A phenylalanine, set in a short loop between two prolines, was the most distinctive residue of the site examined on the MD-2-related lipid-recognition domain-containing protein of Anaeramoeba flamelloides. The binder was a nanobody. Nothing was tested experimentally: all structures and effects on binding were model predictions.

Target sequence: MFRLFLISLILVSSVFSQEWEICDKTIDYELTLQNVTISPDPPRVGRDVTIKLEGELIKIVDGGSVNILIKYDGATIYNRESELCSDPDDFPCPHPQGKVKFHKSLQIPSFAPAGTYSGQISITDQDNDAPIICFKYDMPVVN

Starting nanobody: QVQLQESGGGLVQAGGSLRLSCAASGNTDGMLMTGWYRQAPGKEREFVAAIIFRGWTKYADSVKGRFTISRDNAKNTVYLQMNSLKPEDTAVYYCASGFDGYWGQGTQVTVSS

Computed backbone of the complex, before any changes:
Amino acid sequence: MFRLFLISLILVSSVFSQEWEICDKTIDYELTLQNVTISPDPPRVGRDVTIKLEGELIKIVDGGSVNILIKYDGATIYNRESELCSDPDDFPCPHPQGKVKFHKSLQIPSFAPAGTYSGQISITDQDNDAPIICFKYDMPVVN
Amino acid sequence: QVQLQESGGGLVQAGGSLRLSCAASGNTDGMLMTGWYRQAPGKEREFVAAIIFRGWTKYADSVKGRFTISRDNAKNTVYLQMNSLKPEDTAVYYCASGFDGYWGQGTQVTVSS
């Protein structure tokens, strides 16, 4: 069994947040987020990157919006809003209460610098703009 | 969500100069990474130049020293100054926003020998 976790926890206090963290833990989100994965890991300049989330919805969802915000070195380099239900391969609507999987893909431009990108995904329900989920993640992009 | 419009292409003799413009409108968040690509007939689209946040620039080897990319943030416009043009620079030139995947319609550059 690796003892590397003890050293990593001491040296890199952000290890728990490298993959993902909830934007505001005081909000009752409609989705209980269980896991986030980035593929490929690490992402590569000039290639596609896919983010997948898994969790549990506490209610049916039949519409909403997705905002994706990406920063690099404190600068906003991507900020786009789209309809949650526009691509059933990403998120099939209506979505019943229970287990949910969601994914999004972006192409990393071939001229993008390598390094860590900060991402945030916010999903809101069309029903009174209720928050479905908001989480942050770091994306260590390599050449 | 963002609209890109290239302009400034045309016919020019070898050794001449052109200045291309890429004007952005709509949601211009993220225009801090803007690139130029070109595609000659029968060839794959290739990278030409990019301007990255804080004014950092990247160039293809084939255009270094001849082309200069710049940005006017007030106008949401990126420029490509092309000097010492060669017949092999003949192509349709496209600008692209970084992660958006949006492309302009392209502008033709033709360099006669």

Numbering runs sequentially along each chain rather than by an antibody scheme. That phenylalanine, target F111, lay against binder Y37, F47, A50 and K58, while CDR1 and CDR3 met the neighbouring strands. Every change was made in the nanobody, on the baseline, meaning the best design so far.

## Design 1: N27D+F99L

Binder N27 (CDR1) hydrogen-bonded with target N79 and R80, and binder F99 (CDR3) packed against target I77, Y78, I108, P109 and Y117. With N27D+F99L, the nanobody was a far weaker predicted hit than the baseline. No reliable pose emerged. Leucine may have underfilled the hydrophobic patch, although aspartate also lacks asparagine's hydrogen-bond donor.

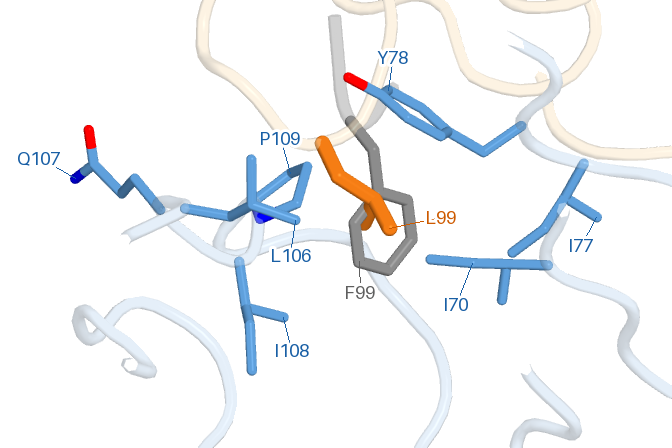
F99L near target I77, Y78 and P109, with the old side chain gray, the new one orange and target residues blue. Here and below, any dashes link polar atoms that lie close in one sampled model; only those that persist from model to model count as bonds in the text.

## Design 2: L32G

Binder L32 (CDR1) only grazed target A75 and T76. Computed affinity with L32G did not depart appreciably from the baseline, which was retained. Glycine brushed target T76 and I77, and binder F53 lost target D73. The leucine apparently contributed little.

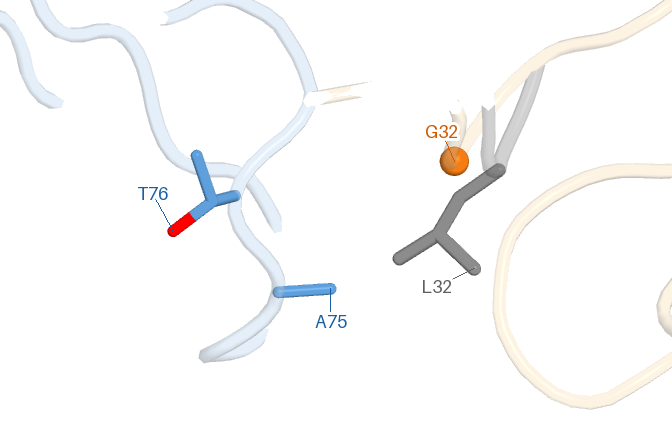
L32G beside target A75 and T76.

## Design 3: M33I

Binder M33 (CDR1) rested on target I77, P113 and Y117. In silico, M33I lowered affinity. The complex could not be modelled with confidence, so the cause remained uncertain; a branched side chain may have fitted poorly in these particular surroundings.

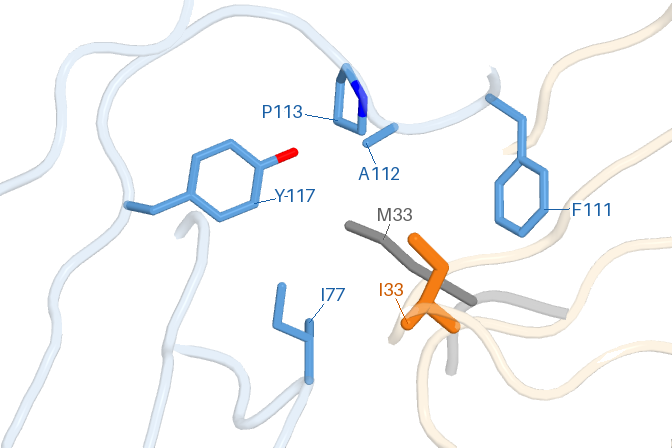
M33I near target I77, P113 and Y117.

## Design 4: L32G+F53R+R54S

Alongside the lightly engaged L32, binder F53 (CDR2) lay against target Y72, D73 and A75, and binder R54 formed a salt bridge with D73. Once L32G+F53R+R54S was introduced, the nanobody became a tighter predicted binder and the new baseline. R53 hydrogen-bonded to the target T76 backbone, S54 touched target D73, and binder I52 and W56 gained target Y72 and P113, respectively. Since L32G alone was neutral, the CDR2 pair probably helped, perhaps by letting that loop settle closer.

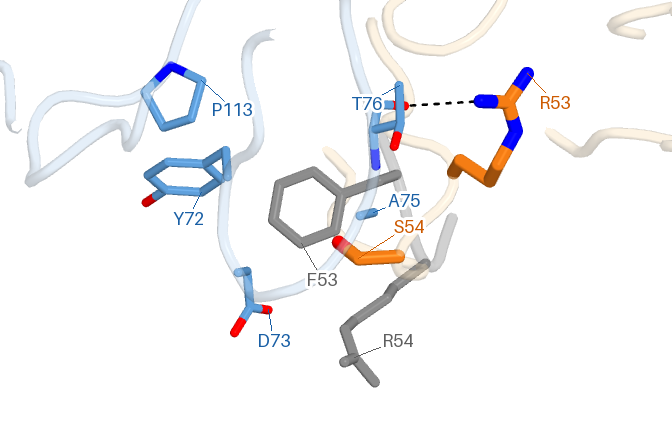
F53R+R54S near target Y72, D73, A75 and T76.

## Design 5: D29Y+D100Q

Binder D29 (CDR1) hydrogen-bonded to target N79, while binder D100 (CDR3) touched target Y78 and paired with R80. D29Y+D100Q gave a weaker predicted hit. Y29 packed on target T76 and N79, and Q100 on target Y78 and L106, but this probably failed to repay the lost polar bonds, which included binder R53's.

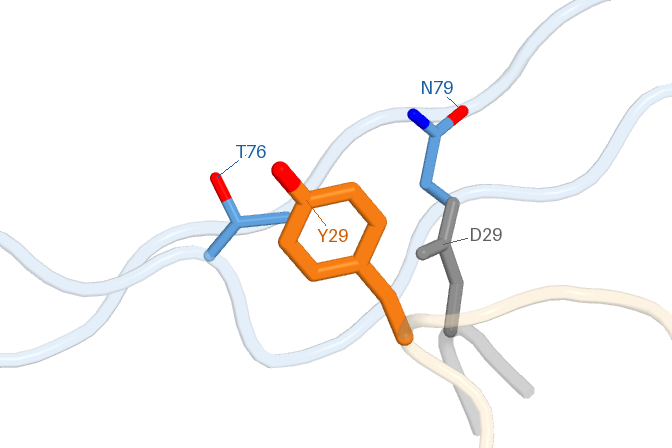
D29Y beside target T76 and N79.

## Design 6: S54F

Binder S54 (CDR2) sat against target D73. Modelled affinity declined with S54F. The ring barely reached target G74 and A75, and binder R53 lost its bond to target T76, suggesting that a bulky hydrophobe suited this acidic spot poorly.

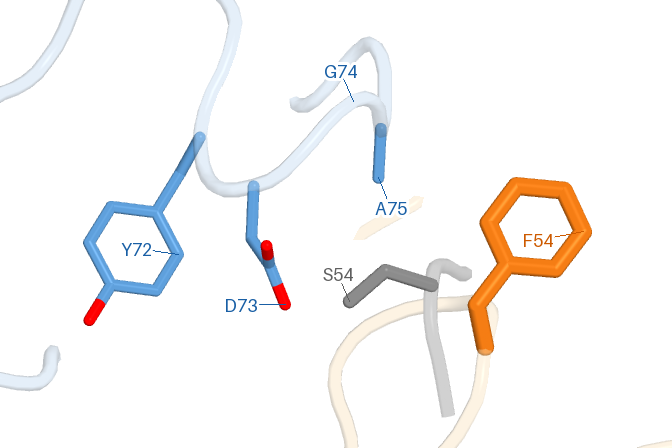
S54F near target D73, G74 and A75.

## Design 7: D29E+S54A+D100P

Binder D29, S54 and D100 engaged target N79, D73 and R80, respectively. In silico, D29E+S54A+D100P lowered affinity sharply. E29 preserved the N79 bond, but A54 scarcely met D73, and P100 touched target P109 instead. Binder Y37 and R53 also lost hydrogen bonds. Proline, uncharged and conformationally restrictive, was a plausible but unisolated cause.

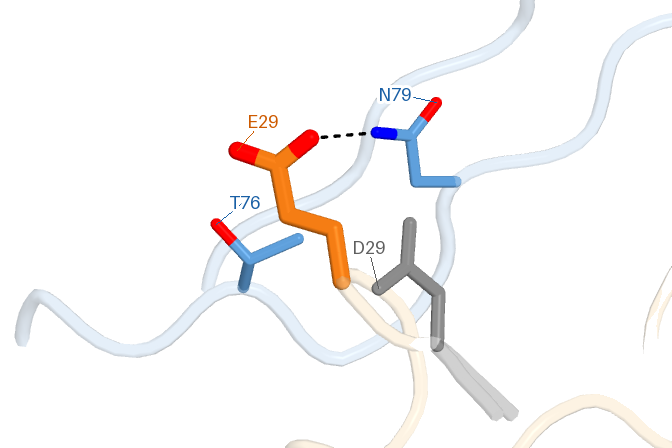
D29E beside target T76 and N79.

## Design 8: W56V+Y102G

Binder W56 (CDR2) covered target P113, and binder Y102 (CDR3) skimmed target R80. With W56V+Y102G, the nanobody was expected to bind more weakly. V56 only brushed target D73, G102 made no lasting contact, and binder M33 and F99 lost some packing. Aromatic rings stack well on proline, which valine probably could not reproduce.

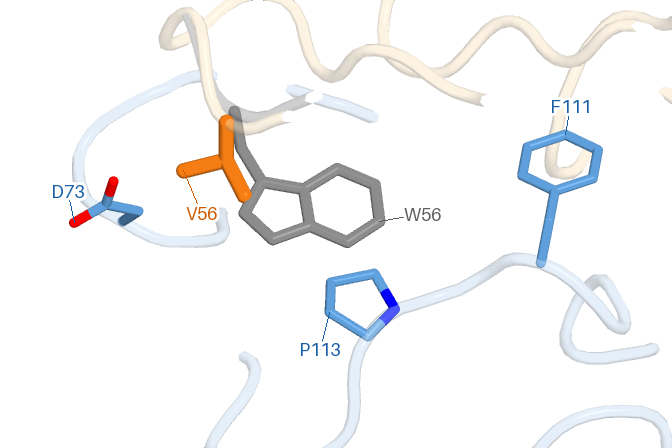
W56V near target D73 and P113.

## Design 9: N27D+T34F+S54T+F99Y

Binder N27 and T34 (CDR1) were marginal contacts, S54 touched target D73, and F99 now also reached target I70. N27D+T34F+S54T+F99Y produced a much weaker predicted hit. D27 and F34 made no stable contacts, T54 kept D73, and Y99 lost target I70 and Y117. A hydroxyl may have been unwelcome in that patch, though the changes were not separated.

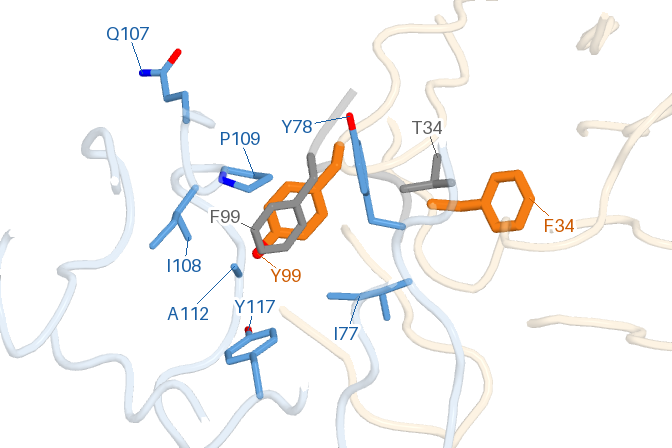
F99Y+T34F with target I77, Y78, I108 and Y117.

## Design 10: I52V

Binder I52 (CDR2) touched target Y72 and P113. Computed affinity improved with I52V, which entered the baseline. Valine kept only P113, so the contacts did not explain the gain.

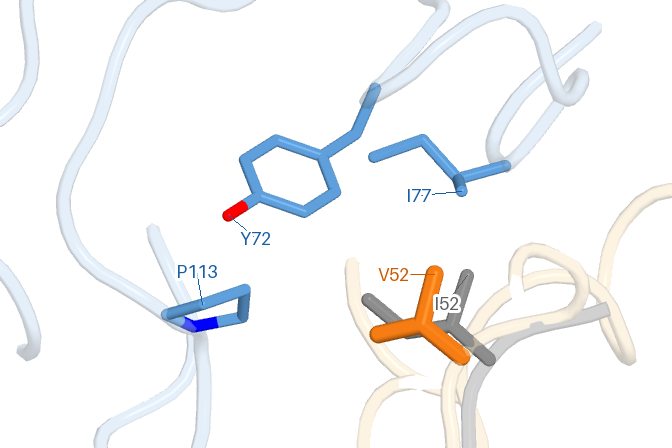
I52V near target Y72, I77 and P113.

## Design 11: T28E

Binder T28 (CDR1) had no persistent target contact. In silico, T28E left affinity essentially unaltered, and it was not kept. Glutamate likewise stayed clear of the target, which probably explained the tolerance, although binder N27 and M33 each lost a contact.

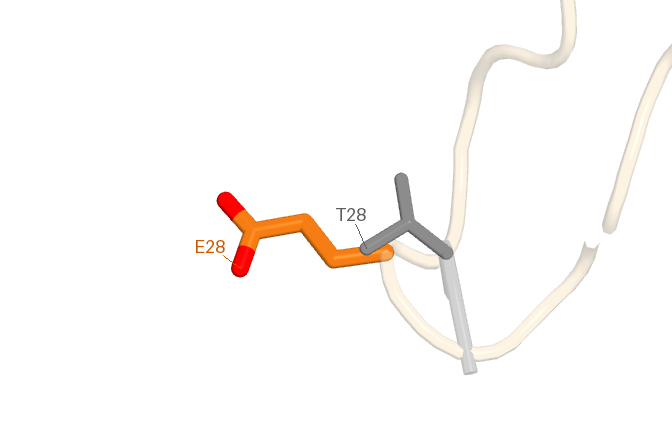
T28E, with no target residue near enough to draw.

## Design 12: T34V+R53V+W56I

Binder T34 grazed target F111, R53 met target A75 and T76, and W56 lay on target P113. Introducing T34V+R53V+W56I made a weaker predicted binder. V34 behaved like threonine, V53 lost the T76 hydrogen bond, and I56 left P113. Those losses probably outweighed a new hydrogen bond from binder S54 to target D73.

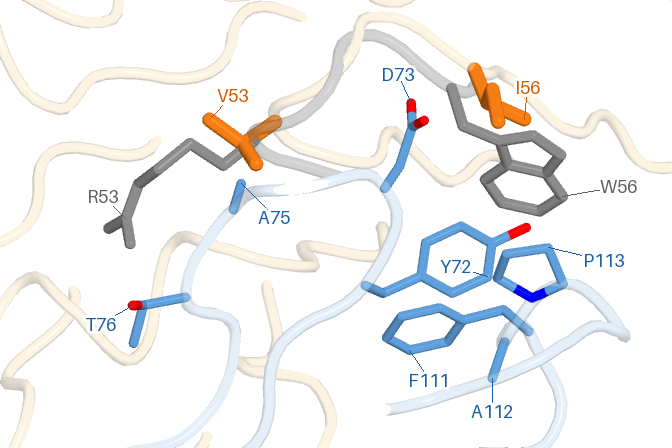
R53V+W56I near target A75, T76 and P113.

## Design 13: G30A+M31L

Neither binder G30 nor M31 (CDR1) consistently touched the target. G30A+M31L gave a stronger predicted hit and was carried forward. The new residues made no steady contacts either, so any benefit was presumably indirect, perhaps a stiffer loop.

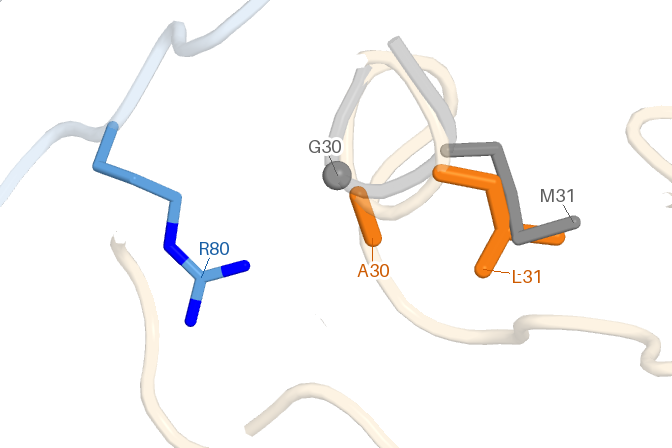
G30A+M31L near target R80.

## Design 14: M33I+V52I+G101L+Y102D

Binder M33 lay on target I77, P109, F111, A112 and Y117, and V52 on target P113. In CDR3, G101 had no steady contact and Y102 hydrogen-bonded to target R80. Modelled affinity improved with M33I+V52I+G101L+Y102D, which became the baseline.

I33 formed a backbone hydrogen bond with target I77, I52 reached the same residue, and L101 covered target P109 and F111. D102 took over the R80 salt bridge from binder D100, which now lay near the like-charged target D48. Added hydrophobic cover and rearranged pairing may both have helped. Isoleucine had been less favorable at both 33 and 52 in single comparisons, so context evidently mattered.

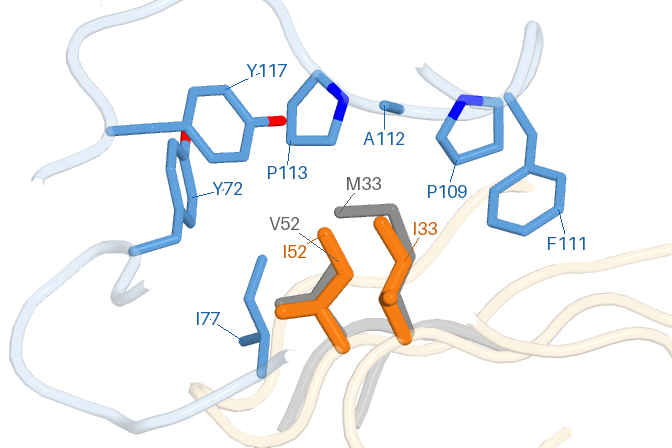
M33I+V52I near target I77, F111 and P113.

## Design 15: N27Y+I33L+A50L+R53Y

Binder N27, I33 and R53 bonded to the target backbone at N79, I77 and T76, while A50 (CDR2) abutted target F111. In silico, N27Y+I33L+A50L+R53Y greatly lowered affinity. With no dependable pose, crowding of F111 and loss of hydrogen bonds remained conjectures.

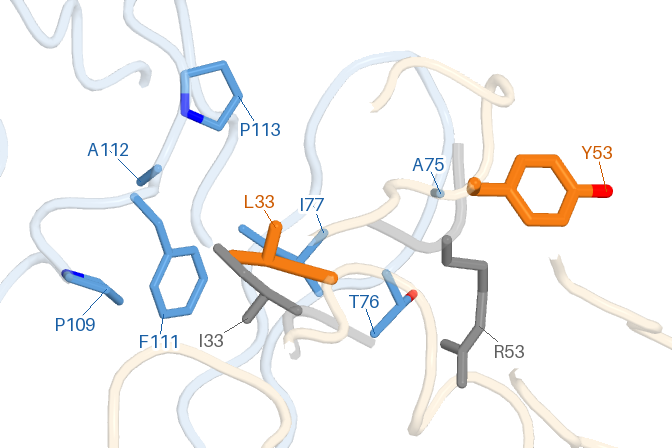
I33L+R53Y near target T76, I77 and F111.

## Design 16: G35A+F99I

Binder G35 (CDR1) lay just within reach of target F111, and F99 spanned the patch from target I70 to Y117. Once G35A+F99I was introduced, predicted binding became far weaker. A35 packed against F111, but I99 retained only target Y78, L106 and P109, probably lacking the ring's reach.

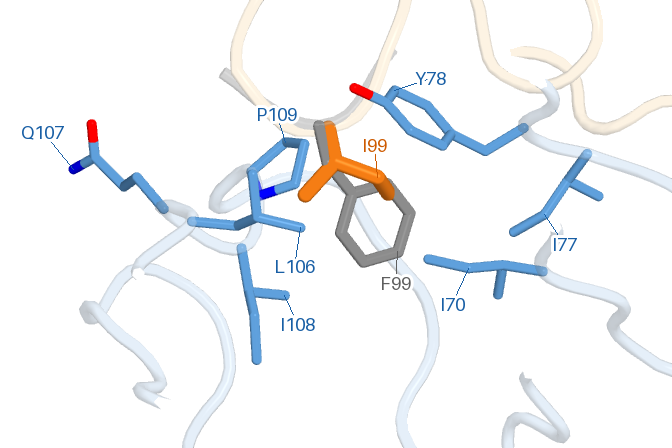
F99I among target I70, I77, Y78, L106 and P109.

## Design 17: K58S+D102Q

Binder K58 (CDR2) brushed target S110 and F111, and D102 paired with target R80. K58S+D102Q yielded a far weaker predicted hit. Neither replacement held a contact, and binder A30 and I33 lost backbone hydrogen bonds. Removing the charge opposite R80 was the likelier cause, though it was not tested alone.

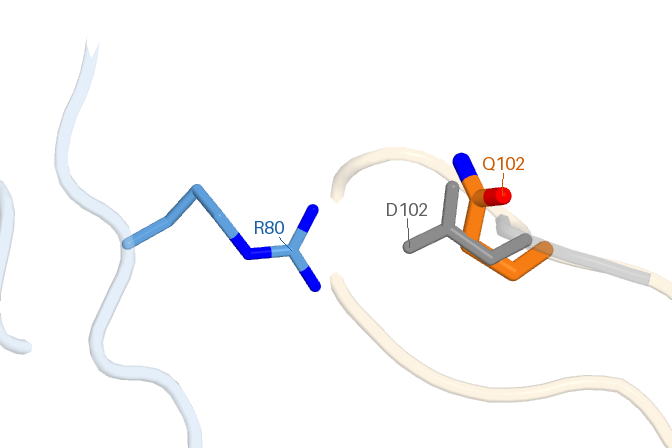
D102Q near target R80.

## Design 18: G32Y+I52Q+S54G+L101I

Binder G32 grazed target T76 and I77, I52 met target I77 and P113, S54 touched target D73, and L101 covered target P109 and F111. Computed affinity declined steeply with G32Y+I52Q+S54G+L101I. Y32 hydrogen-bonded to D73 and I101 kept its partners, but Q52 lost I77 and G54 lost D73. The pose shifted, breaking the bonds from binder N27 and D29 to target N79, possibly because tyrosine displaced CDR1.

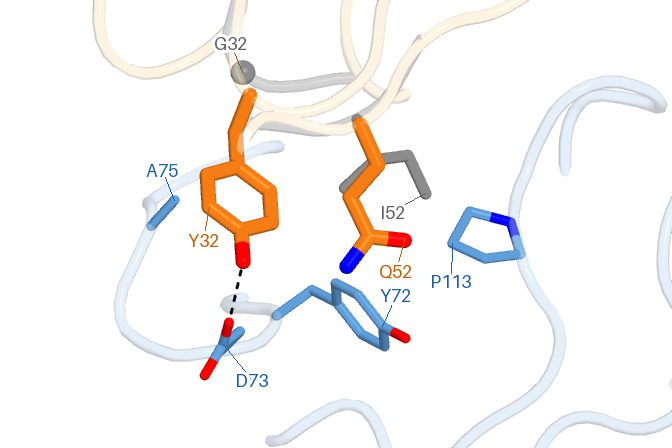
G32Y+I52Q near target Y72, D73 and P113, with the old binder laid onto the new pose.

## What the predictions favored

Design 14 was the best overall, with a confidently modelled interface and far stronger predicted binding than the start. Its net changes were G30A+M31L+L32G+M33I+F53R+R54S+G101L+Y102D.

Final nanobody: QVQLQESGGGLVQAGGSLRLSCAASGNTDALGITGWYRQAPGKEREFVAAIIRSGWTKYADSVKGRFTISRDNAKNTVYLQMNSLKPEDTAVYYCASGFDLDWGQGTQVTVSS

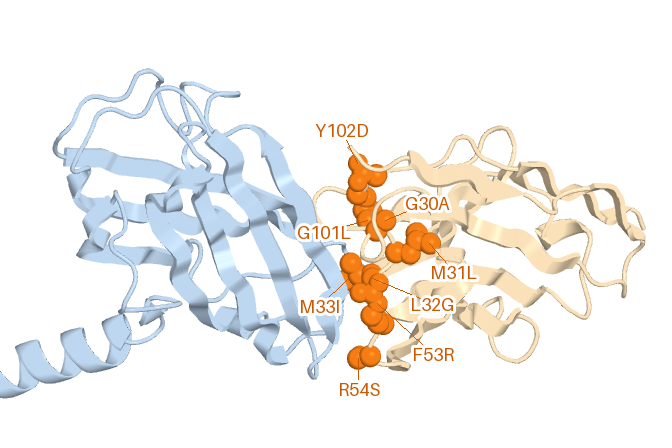
The final complex, with the target pale blue, the binder pale orange and side chains differing from the start as orange spheres.

The predictions favored hydrophobic cover for the target's P109–P113 loop: binder I33, Y37, F47, A50 and L101 around F111, and isoleucine or valine at 52 with tryptophan at 56 against P113. The patch around target I77, Y78 and I108 suited phenylalanine at binder position 99. Along the target's T76–R80 strand, they favored hydrogen bonds from binder N27, D29, I33 and R53, and an aspartate in CDR3 opposite R80, while a small serine at binder position 54 suited target D73.

Designs that replaced binder F99 or W56, put an aromatic ring at 32 or 54, or removed the acidic partner of target R80 were all predicted to bind more weakly. These were the changes to avoid, although most were tested only in combination.